# Nanobody variants against a conserved domain protein from Gammaproteobacteria

Target, a conserved domain protein from Gammaproteobacteria: MYTALPVRHPFRNKRPMMTGREGVTRYRLIFTPGPLPHPDLIRELNAWRSIIRMLGLNGCDPQRYGGLAYGNVSLRLPDGGIRFLISGTQTGGRMHLTADDYCEVHGFDLETNRLEARGPIPPSSEALTHAAVYRADPAWHCVMHAHSPEIWRHAGTLGLRTTAPEIEYGTPAMALAVAALATKPGVPLIAMLGHSDGVIAYGGTVDATARILITYLAEALQLDDSSTAGQPATTP

Starting nanobody (VHH), numbered sequentially along the chain: QLQLVESGGGLVQAGGSMRLSCAASGTITDFLMGWHRQAPGKQRELVAKIMGTYASYDDSVKGRFTISRDNTKNTVYLQMNSLKVEDTAVYYCAALDFYEEDRVYWGQGTQVTVSS

Co-folded model of the target and the binder:
Amino acid sequence: MYTALPVRHPFRNKRPMMTGREGVTRYRLIFTPGPLPHPDLIRELNAWRSIIRMLGLNGCDPQRYGGLAYGNVSLRLPDGGIRFLISGTQTGGRMHLTADDYCEVHGFDLETNRLEARGPIPPSSEALTHAAVYRADPAWHCVMHAHSPEIWRHAGTLGLRTTAPEIEYGTPAMALAVAALATKPGVPLIAMLGHSDGVIAYGGTVDATARILITYLAEALQLDDSSTAGQPATTP
Amino acid sequence: QLQLVESGGGLVQAGGSMRLSCAASGTITDFLMGWHRQAPGKQRELVAKIMGTYASYDDSVKGRFTISRDNTKNTVYLQMNSLKVEDTAVYYCAALDFYEEDRVYWGQGTQVTVSS
Repeated sequence: MYTALPVRHPFRNKRPMMTGREGVTRYRLIFTPGPLPHPDLIRELNAWRSIIRMLGLNGCDPQRYGGLAYGNVSLRLPDGGIRFLISGTQTGGRMHLTADDYCEVHGFDLETNRLEARGPIPPSSEALTHAAVYRADPAWHCVMHAHSPEIWRHAGTLGLRTTAPEIEYGTPAMALAVAALATKPGVPLIAMLGHSDGVIAYGGTVDATARILITYLAEALQLDDSSTAGQPATTP
Repeated sequence: QLQLVESGGGLVQAGGSMRLSCAASGTITDFLMGWHRQAPGKQRELVAKIMGTYASYDDSVKGRFTISRDNTKNTVYLQMNSLKVEDTAVYYCAALDFYEEDRVYWGQGTQVTVSS
């Protein structure tokens, strides 16, 4: 039985939200303003993130997801521990990010729904889900969350692992479900069925993670083309 | 509910300077504060943001604009120097409450027009 803990405000905590809206943080955040990460640490990640943004896998569309920015990327720091750098809150729609748009997660606890971060910007609302992947296996060094209606609707045919539809975005249940899936062999791409269009890729390197997303987007588009053969093309 | 009111906009000659102010109705100490702008026919874009004492800027304004905050006055400033015609836009103050519901509050905007 989990009991609510009294909050003593020597550390700033985010209150759990009751709604599942995109961009809404549902974990307890302890955040300290701090300096940007060294640009060299994020250089490769940020270059691939720019490509992911150009493809619309990260973005912001006034007509989708309540107009909130979507998508976020992270990499494990090379200290052999659990620390990682993650793109900041509400950054998904920007074409180009800089080191000022990343923060460091230096602690988390999935069971108490808590995450500790430091940097020039608070972490993404999905930071606990990224943390779950890093906890699942030290081999995972990069995580990329994206939105792709194409990949998402073909998750079964593509053989992707999926979280159950009743598990909501940004919750501790989502983080735990992702962690459990990330310990299993198979394609390192999860479709989050309780989160419209939401997919999460992970890998041992930044470029391998980005290539998983791009490859499966191409496979999904191929399936769309096959299923609409002989009919006028329409897009979502 | 936090309310933000921008002021200080207007007409300025290219090469000139202008300071925008954003008065908040309450404490902003723990907010990520920012200035965004929207030029005609374009999407709103982030210009500058500040968390604690850590400020950052879009490349198009770096070295010309300075964001600052005065938490005792619940006010955020944008000092704009060496203004260019392409800086013409409606400028919006934004406050992100990442501790309470992760809500973004927006001001009404203030027009900045840079003439050549």

All structures and binding effects here are model predictions, and experiments might show something different.

## 1. Y54L

Y54L, in CDR2, was disfavored by the calculation relative to the starting design, which served as the first template. Binder Tyr54 had rested against target Pro33, Gly34, Pro35 and Pro120, whereas the leucine variant could not be placed reliably. A flat aromatic ring probably covered this proline-rich surface better than a branched side chain could.

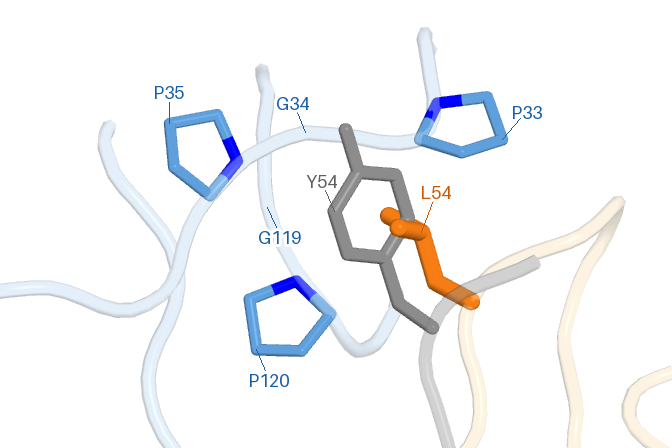
Y54L beside target Pro33, Gly34, Pro35 and Pro120, with the old side chain in gray, the new one in orange and target residues in blue. Each close-up shows one of several predicted models, with close polar atoms joined by dashes; the description keeps to bonds found in a majority of the models.

## 2. E101L

The calculation disfavored E101L, in CDR3. Binder Glu101 had formed a salt bridge with target Arg15 and touched Met17. The variant had no dependable binding mode, possibly because leucine gave up the charge pair and found nothing to replace it in this template.

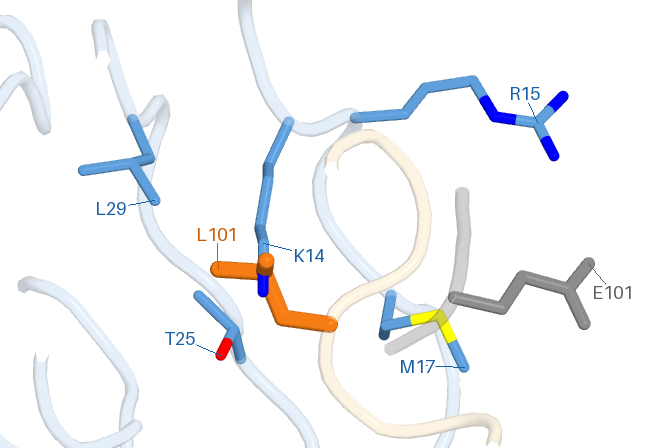
E101L laid onto the earlier design's pose, near target Arg15, Met17 and Thr25.

## 3. Y99D

Y99D, also in CDR3, was disfavored. Binder Tyr99 had lain against target Arg12 and hydrogen-bonded to the backbone of Phe31. Although aspartate can pair with arginine, the variant's placement was uncertain. The loss of tyrosine's reach and ring surface may have outweighed any electrostatic benefit.

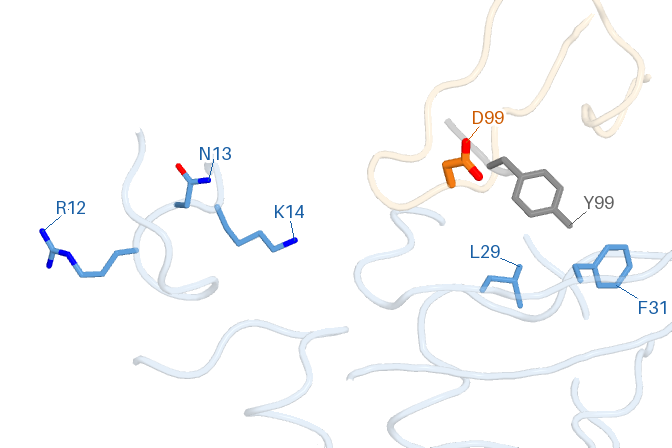
Y99D with target Arg12, Lys14, Leu29 and Phe31.

## 4. L96I

The CDR3 substitution L96I was favored by the calculation, and this variant became the template. Binder Leu96 had contacted target Thr89, while Ile96 met the neighboring Gln90. The nanobody shifted, and its Asp102 lost a hydrogen bond to target Thr25. Branching closer to the backbone may have seated CDR3 differently, but the contacts alone did not explain the gain.

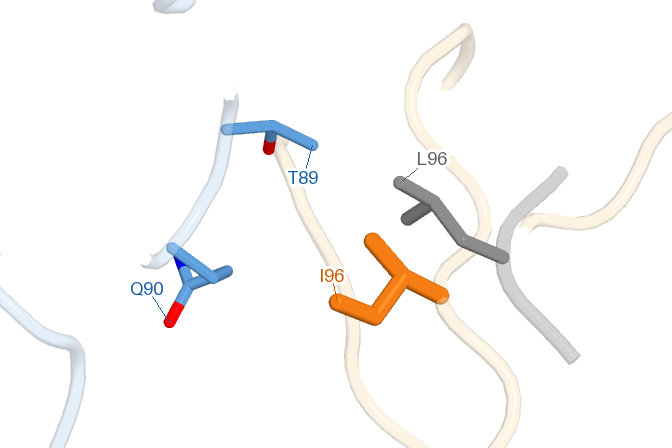
L96I next to target Thr89 and Gln90.

## 5. K49S

Against the new template, K49S in CDR2 was strongly disfavored. Binder Lys49 had made a salt bridge with target Asp101, a hydrogen bond to the backbone of Asp100 and a packing contact with Ile121. No reliable complex emerged with serine, which presumably lacked both the charge and the length to serve this acidic loop.

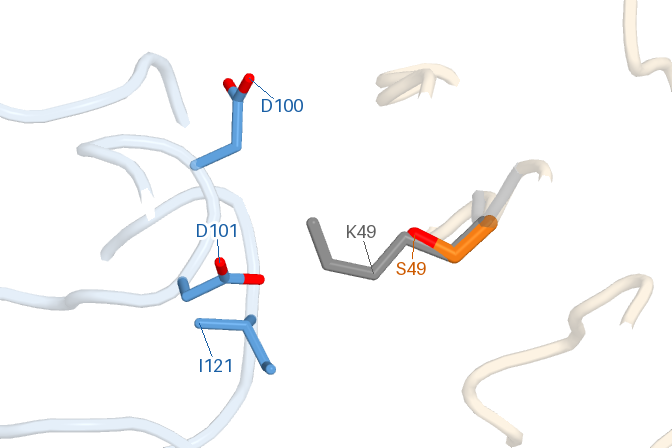
K49S laid onto the earlier design's pose, with target Asp100, Asp101 and Ile121.

## 6. Y99S

Y99S was disfavored. In this template, binder Tyr99 leaned on Leu29 in a target strand. Ser99 instead made a backbone hydrogen bond with target Arg26, the binder moved, and its Lys49 lost the hydrogen bond to target Asp100. Together with Y99D, this suggested that small polar residues were poor replacements for the ring.

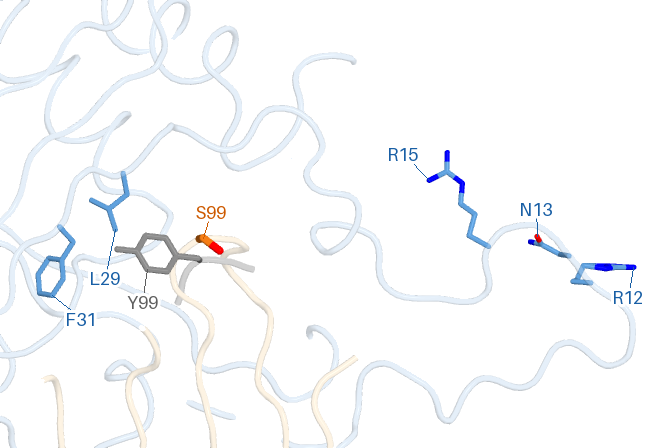
Y99S among target Arg12, Arg15, Leu29 and Phe31.

## 7. M51Y

The calculation strongly disfavored M51Y, in CDR2. Binder Met51 had nestled against target Phe31, Pro33 and Pro122, and the tyrosine variant could not be positioned with confidence. Flexible methionine likely adapted to this hydrophobic patch in a way that a rigid, bulkier ring could not.

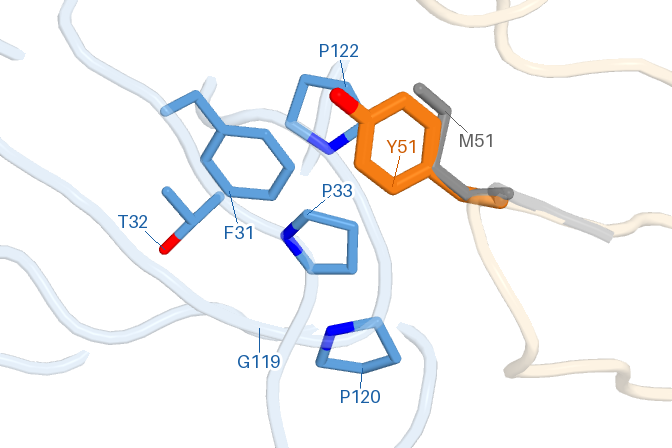
M51Y facing target Phe31, Pro33, Pro120 and Pro122.

## 8. D30Y

D30Y, in CDR1, was disfavored by a wide margin. Binder Asp30 had no persistent contact with the target, yet replacing it left the binding mode unresolved. The contacts offered no explanation, although an effect on the shape of CDR1 was possible.

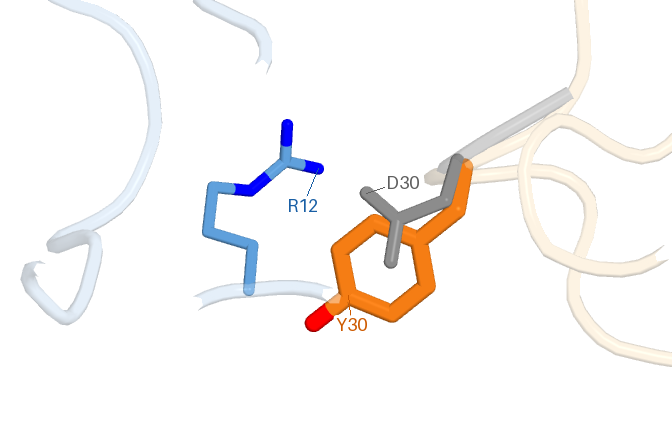
D30Y laid onto the earlier design's pose, with target Arg12.

## 9. E101V

E101V was strongly disfavored. By this point binder Glu101 only grazed target Arg15, so the loss of that contact seemed too small to account for the result. The variant found no trustworthy placement. Valine, short and branched beside the backbone, may have restricted the loop without reaching a useful surface.

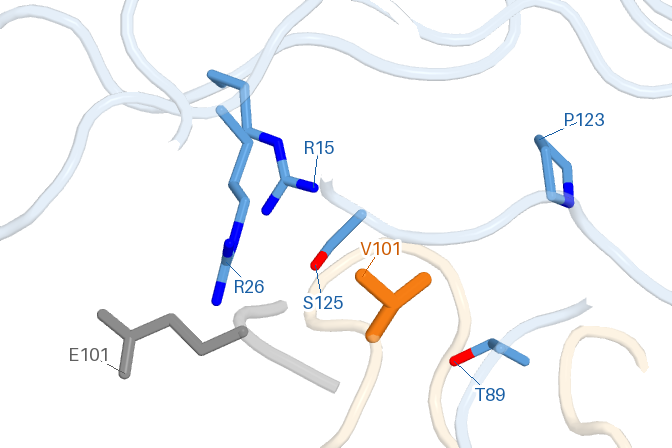
E101V laid onto the earlier design's pose, near target Arg15, Thr89 and Ser125.

## 10. E101L

Made on the template carrying Ile96, E101L was strongly favored and was carried forward. The binder repositioned, and in place of glutamate's marginal contact with target Arg15, Leu101 settled against target Thr25, Thr89, Pro122 and Ser125. It also formed a main-chain hydrogen bond with the backbone of target Gly23, and further backbone hydrogen bonds with Thr25, Thr89 and Gln90.

The rest of CDR3 adjusted too. Binder Phe98 gained a backbone hydrogen bond with target Thr25, and binder Asp102 gained packing and a backbone pairing with target Gly23, while binder Tyr99 left target Leu29.

Leucine, longer than valine and easier to bury than glutamate, probably anchored the loop where its backbone could bond to the target. This variant differed from the disfavored variant 2 only by L96I, so the predicted benefit depended on the residue at binder position 96.

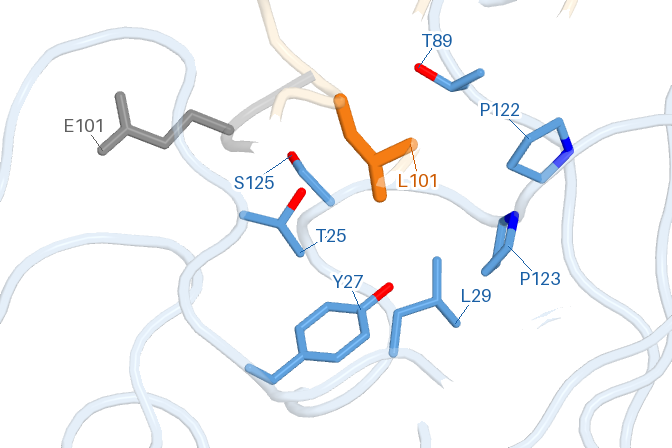
E101L with the old binder laid onto the new pose, among target Thr25, Thr89, Pro122 and Ser125.

## 11. Y54F

The calculation was essentially indifferent to Y54F, and the template kept tyrosine. Binder Phe54 covered the same target residues, Pro33, Gly34, Pro35 and Pro120, and binder Tyr99 picked up a contact with target Arg15. Read alongside Y54L, this implied that the aromatic ring mattered and its hydroxyl added little.

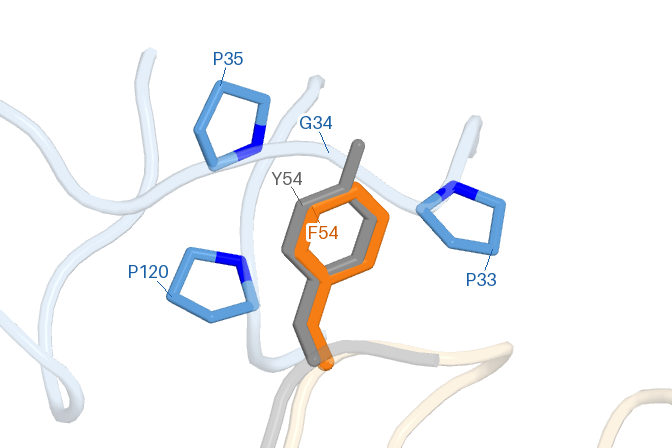
Y54F against target Pro33, Gly34, Pro35 and Pro120.

## 12. F98I

F98I, in CDR3, was favored and joined the template. Binder Phe98 had touched target Leu29 and Phe31. Ile98 kept the Phe31 contact and the backbone hydrogen bond with target Thr25, but exchanged Leu29 for Pro122. The more compact hydrophobic side chain may have fitted better between the target's strand and its proline-rich loop.

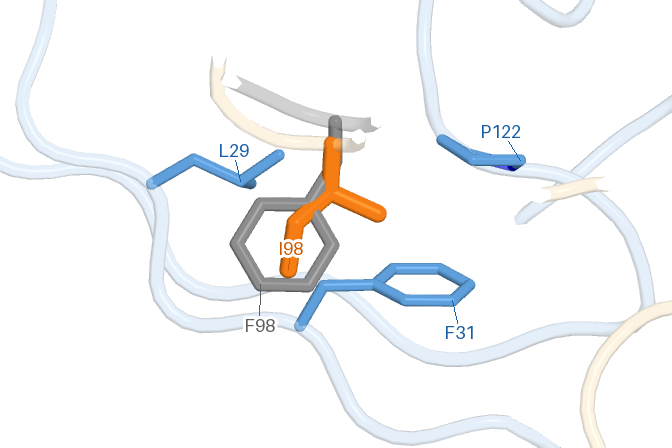
F98I with target Leu29, Phe31 and Pro122.

## 13. G52R

G52R, in CDR2, was heavily disfavored. Binder Gly52 had only brushed target Pro33, and arginine made fuller contact with it. However, the binder shifted, separating its Met51 from target Pro120 and its Ile98 from target Phe31. The added bulk appeared to pry apart neighboring hydrophobic contacts.

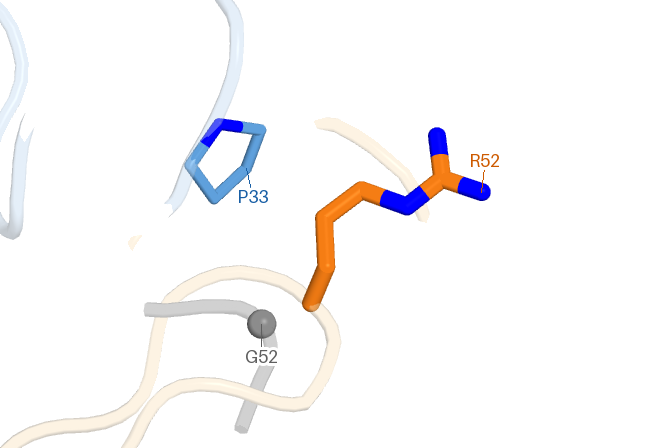
G52R beside target Pro33.

## 14. D97W

D97W, in CDR3, came out roughly neutral and was not kept. Binder Asp97 had formed a salt bridge with target Arg15, whereas tryptophan only skimmed target Thr3 and Ala4 in an altered pose. The salt bridge therefore seemed dispensable, unless the repositioning compensated for it.

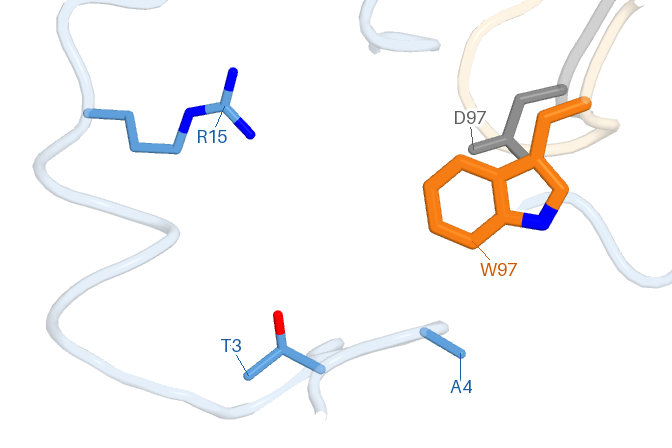
D97W with target Thr3, Ala4 and Arg15.

## 15. L32K

The calculation strongly disfavored L32K, in CDR1. Binder Leu32 had sat against target Ile121 and Pro122, and with lysine no convincing complex was modelled. Bringing a charge onto this nonpolar surface probably carried a desolvation cost that nothing repaid.

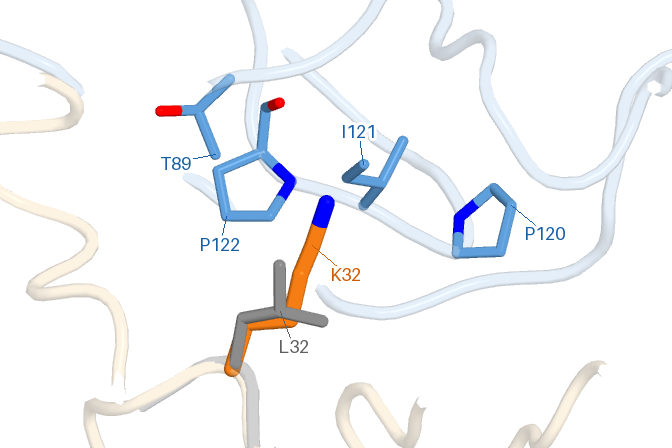
L32K laid onto the earlier design's pose, near target Thr89, Ile121 and Pro122.

## 16. S56L

S56L, in CDR2, was strongly disfavored. Binder Ser56 had contacted target Asp100, and leucine retained that contact while reaching Pro120. The binder moved, though, and its Lys49 came away from target Ile121. As with G52R, a larger side chain seemed to gain local contact at the expense of the overall fit.

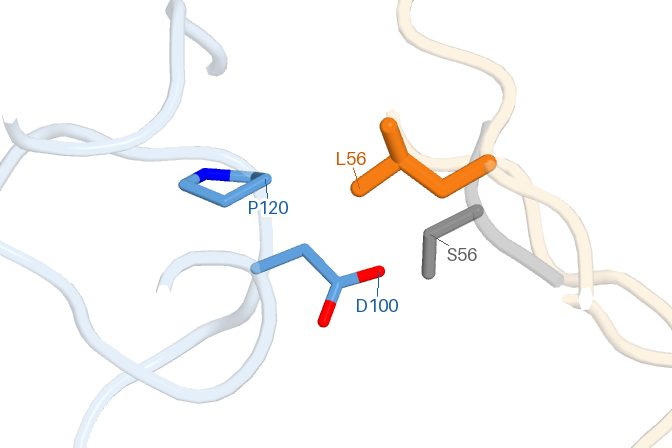
S56L with target Asp100 and Pro120.

## Final design and what the predictions favored

The best design was variant 12, L96I/F98I/E101L. It was strongly favored over the starting nanobody, and its interface was predicted with confidence.

Final sequence: QLQLVESGGGLVQAGGSMRLSCAASGTITDFLMGWHRQAPGKQRELVAKIMGTYASYDDSVKGRFTISRDNTKNTVYLQMNSLKVEDTAVYYCAAIDIYELDRVYWGQGTQVTVSS

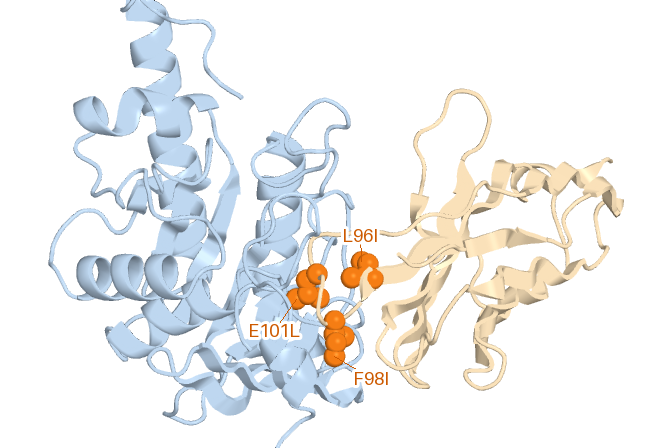
The whole final complex, with the target in pale blue, the binder in pale orange and the L96I/F98I/E101L side chains as orange spheres.

The predictions favored a binder that covered the target's hydrophobic surface around Phe31, Pro33 and Pro120 to Pro122 with well-fitted nonpolar side chains: Leu32, flexible Met51, compact Ile98 and either tyrosine or phenylalanine at 54. Beside that patch, they favored the long, positively charged binder Lys49 facing target Asp100 and Asp101.

In CDR3, the preferred combination was isoleucine at 96 with leucine at 101. In the final model, this loop packed against target Thr89 and Gln90 and made backbone hydrogen bonds with target Gly23 and Thr25, while binder Asp102 hydrogen-bonded to target Ser125 and Tyr169.

The binder changes to avoid, by the same predictions, were added bulk at 51, 52 or 56, lysine at 32, serine at 49, tyrosine at 30, valine at 101, and loss of the aromatic ring at 54 or 99. Leucine at 101 was favored only with Ile96 already in place, so the two were best treated as a pair.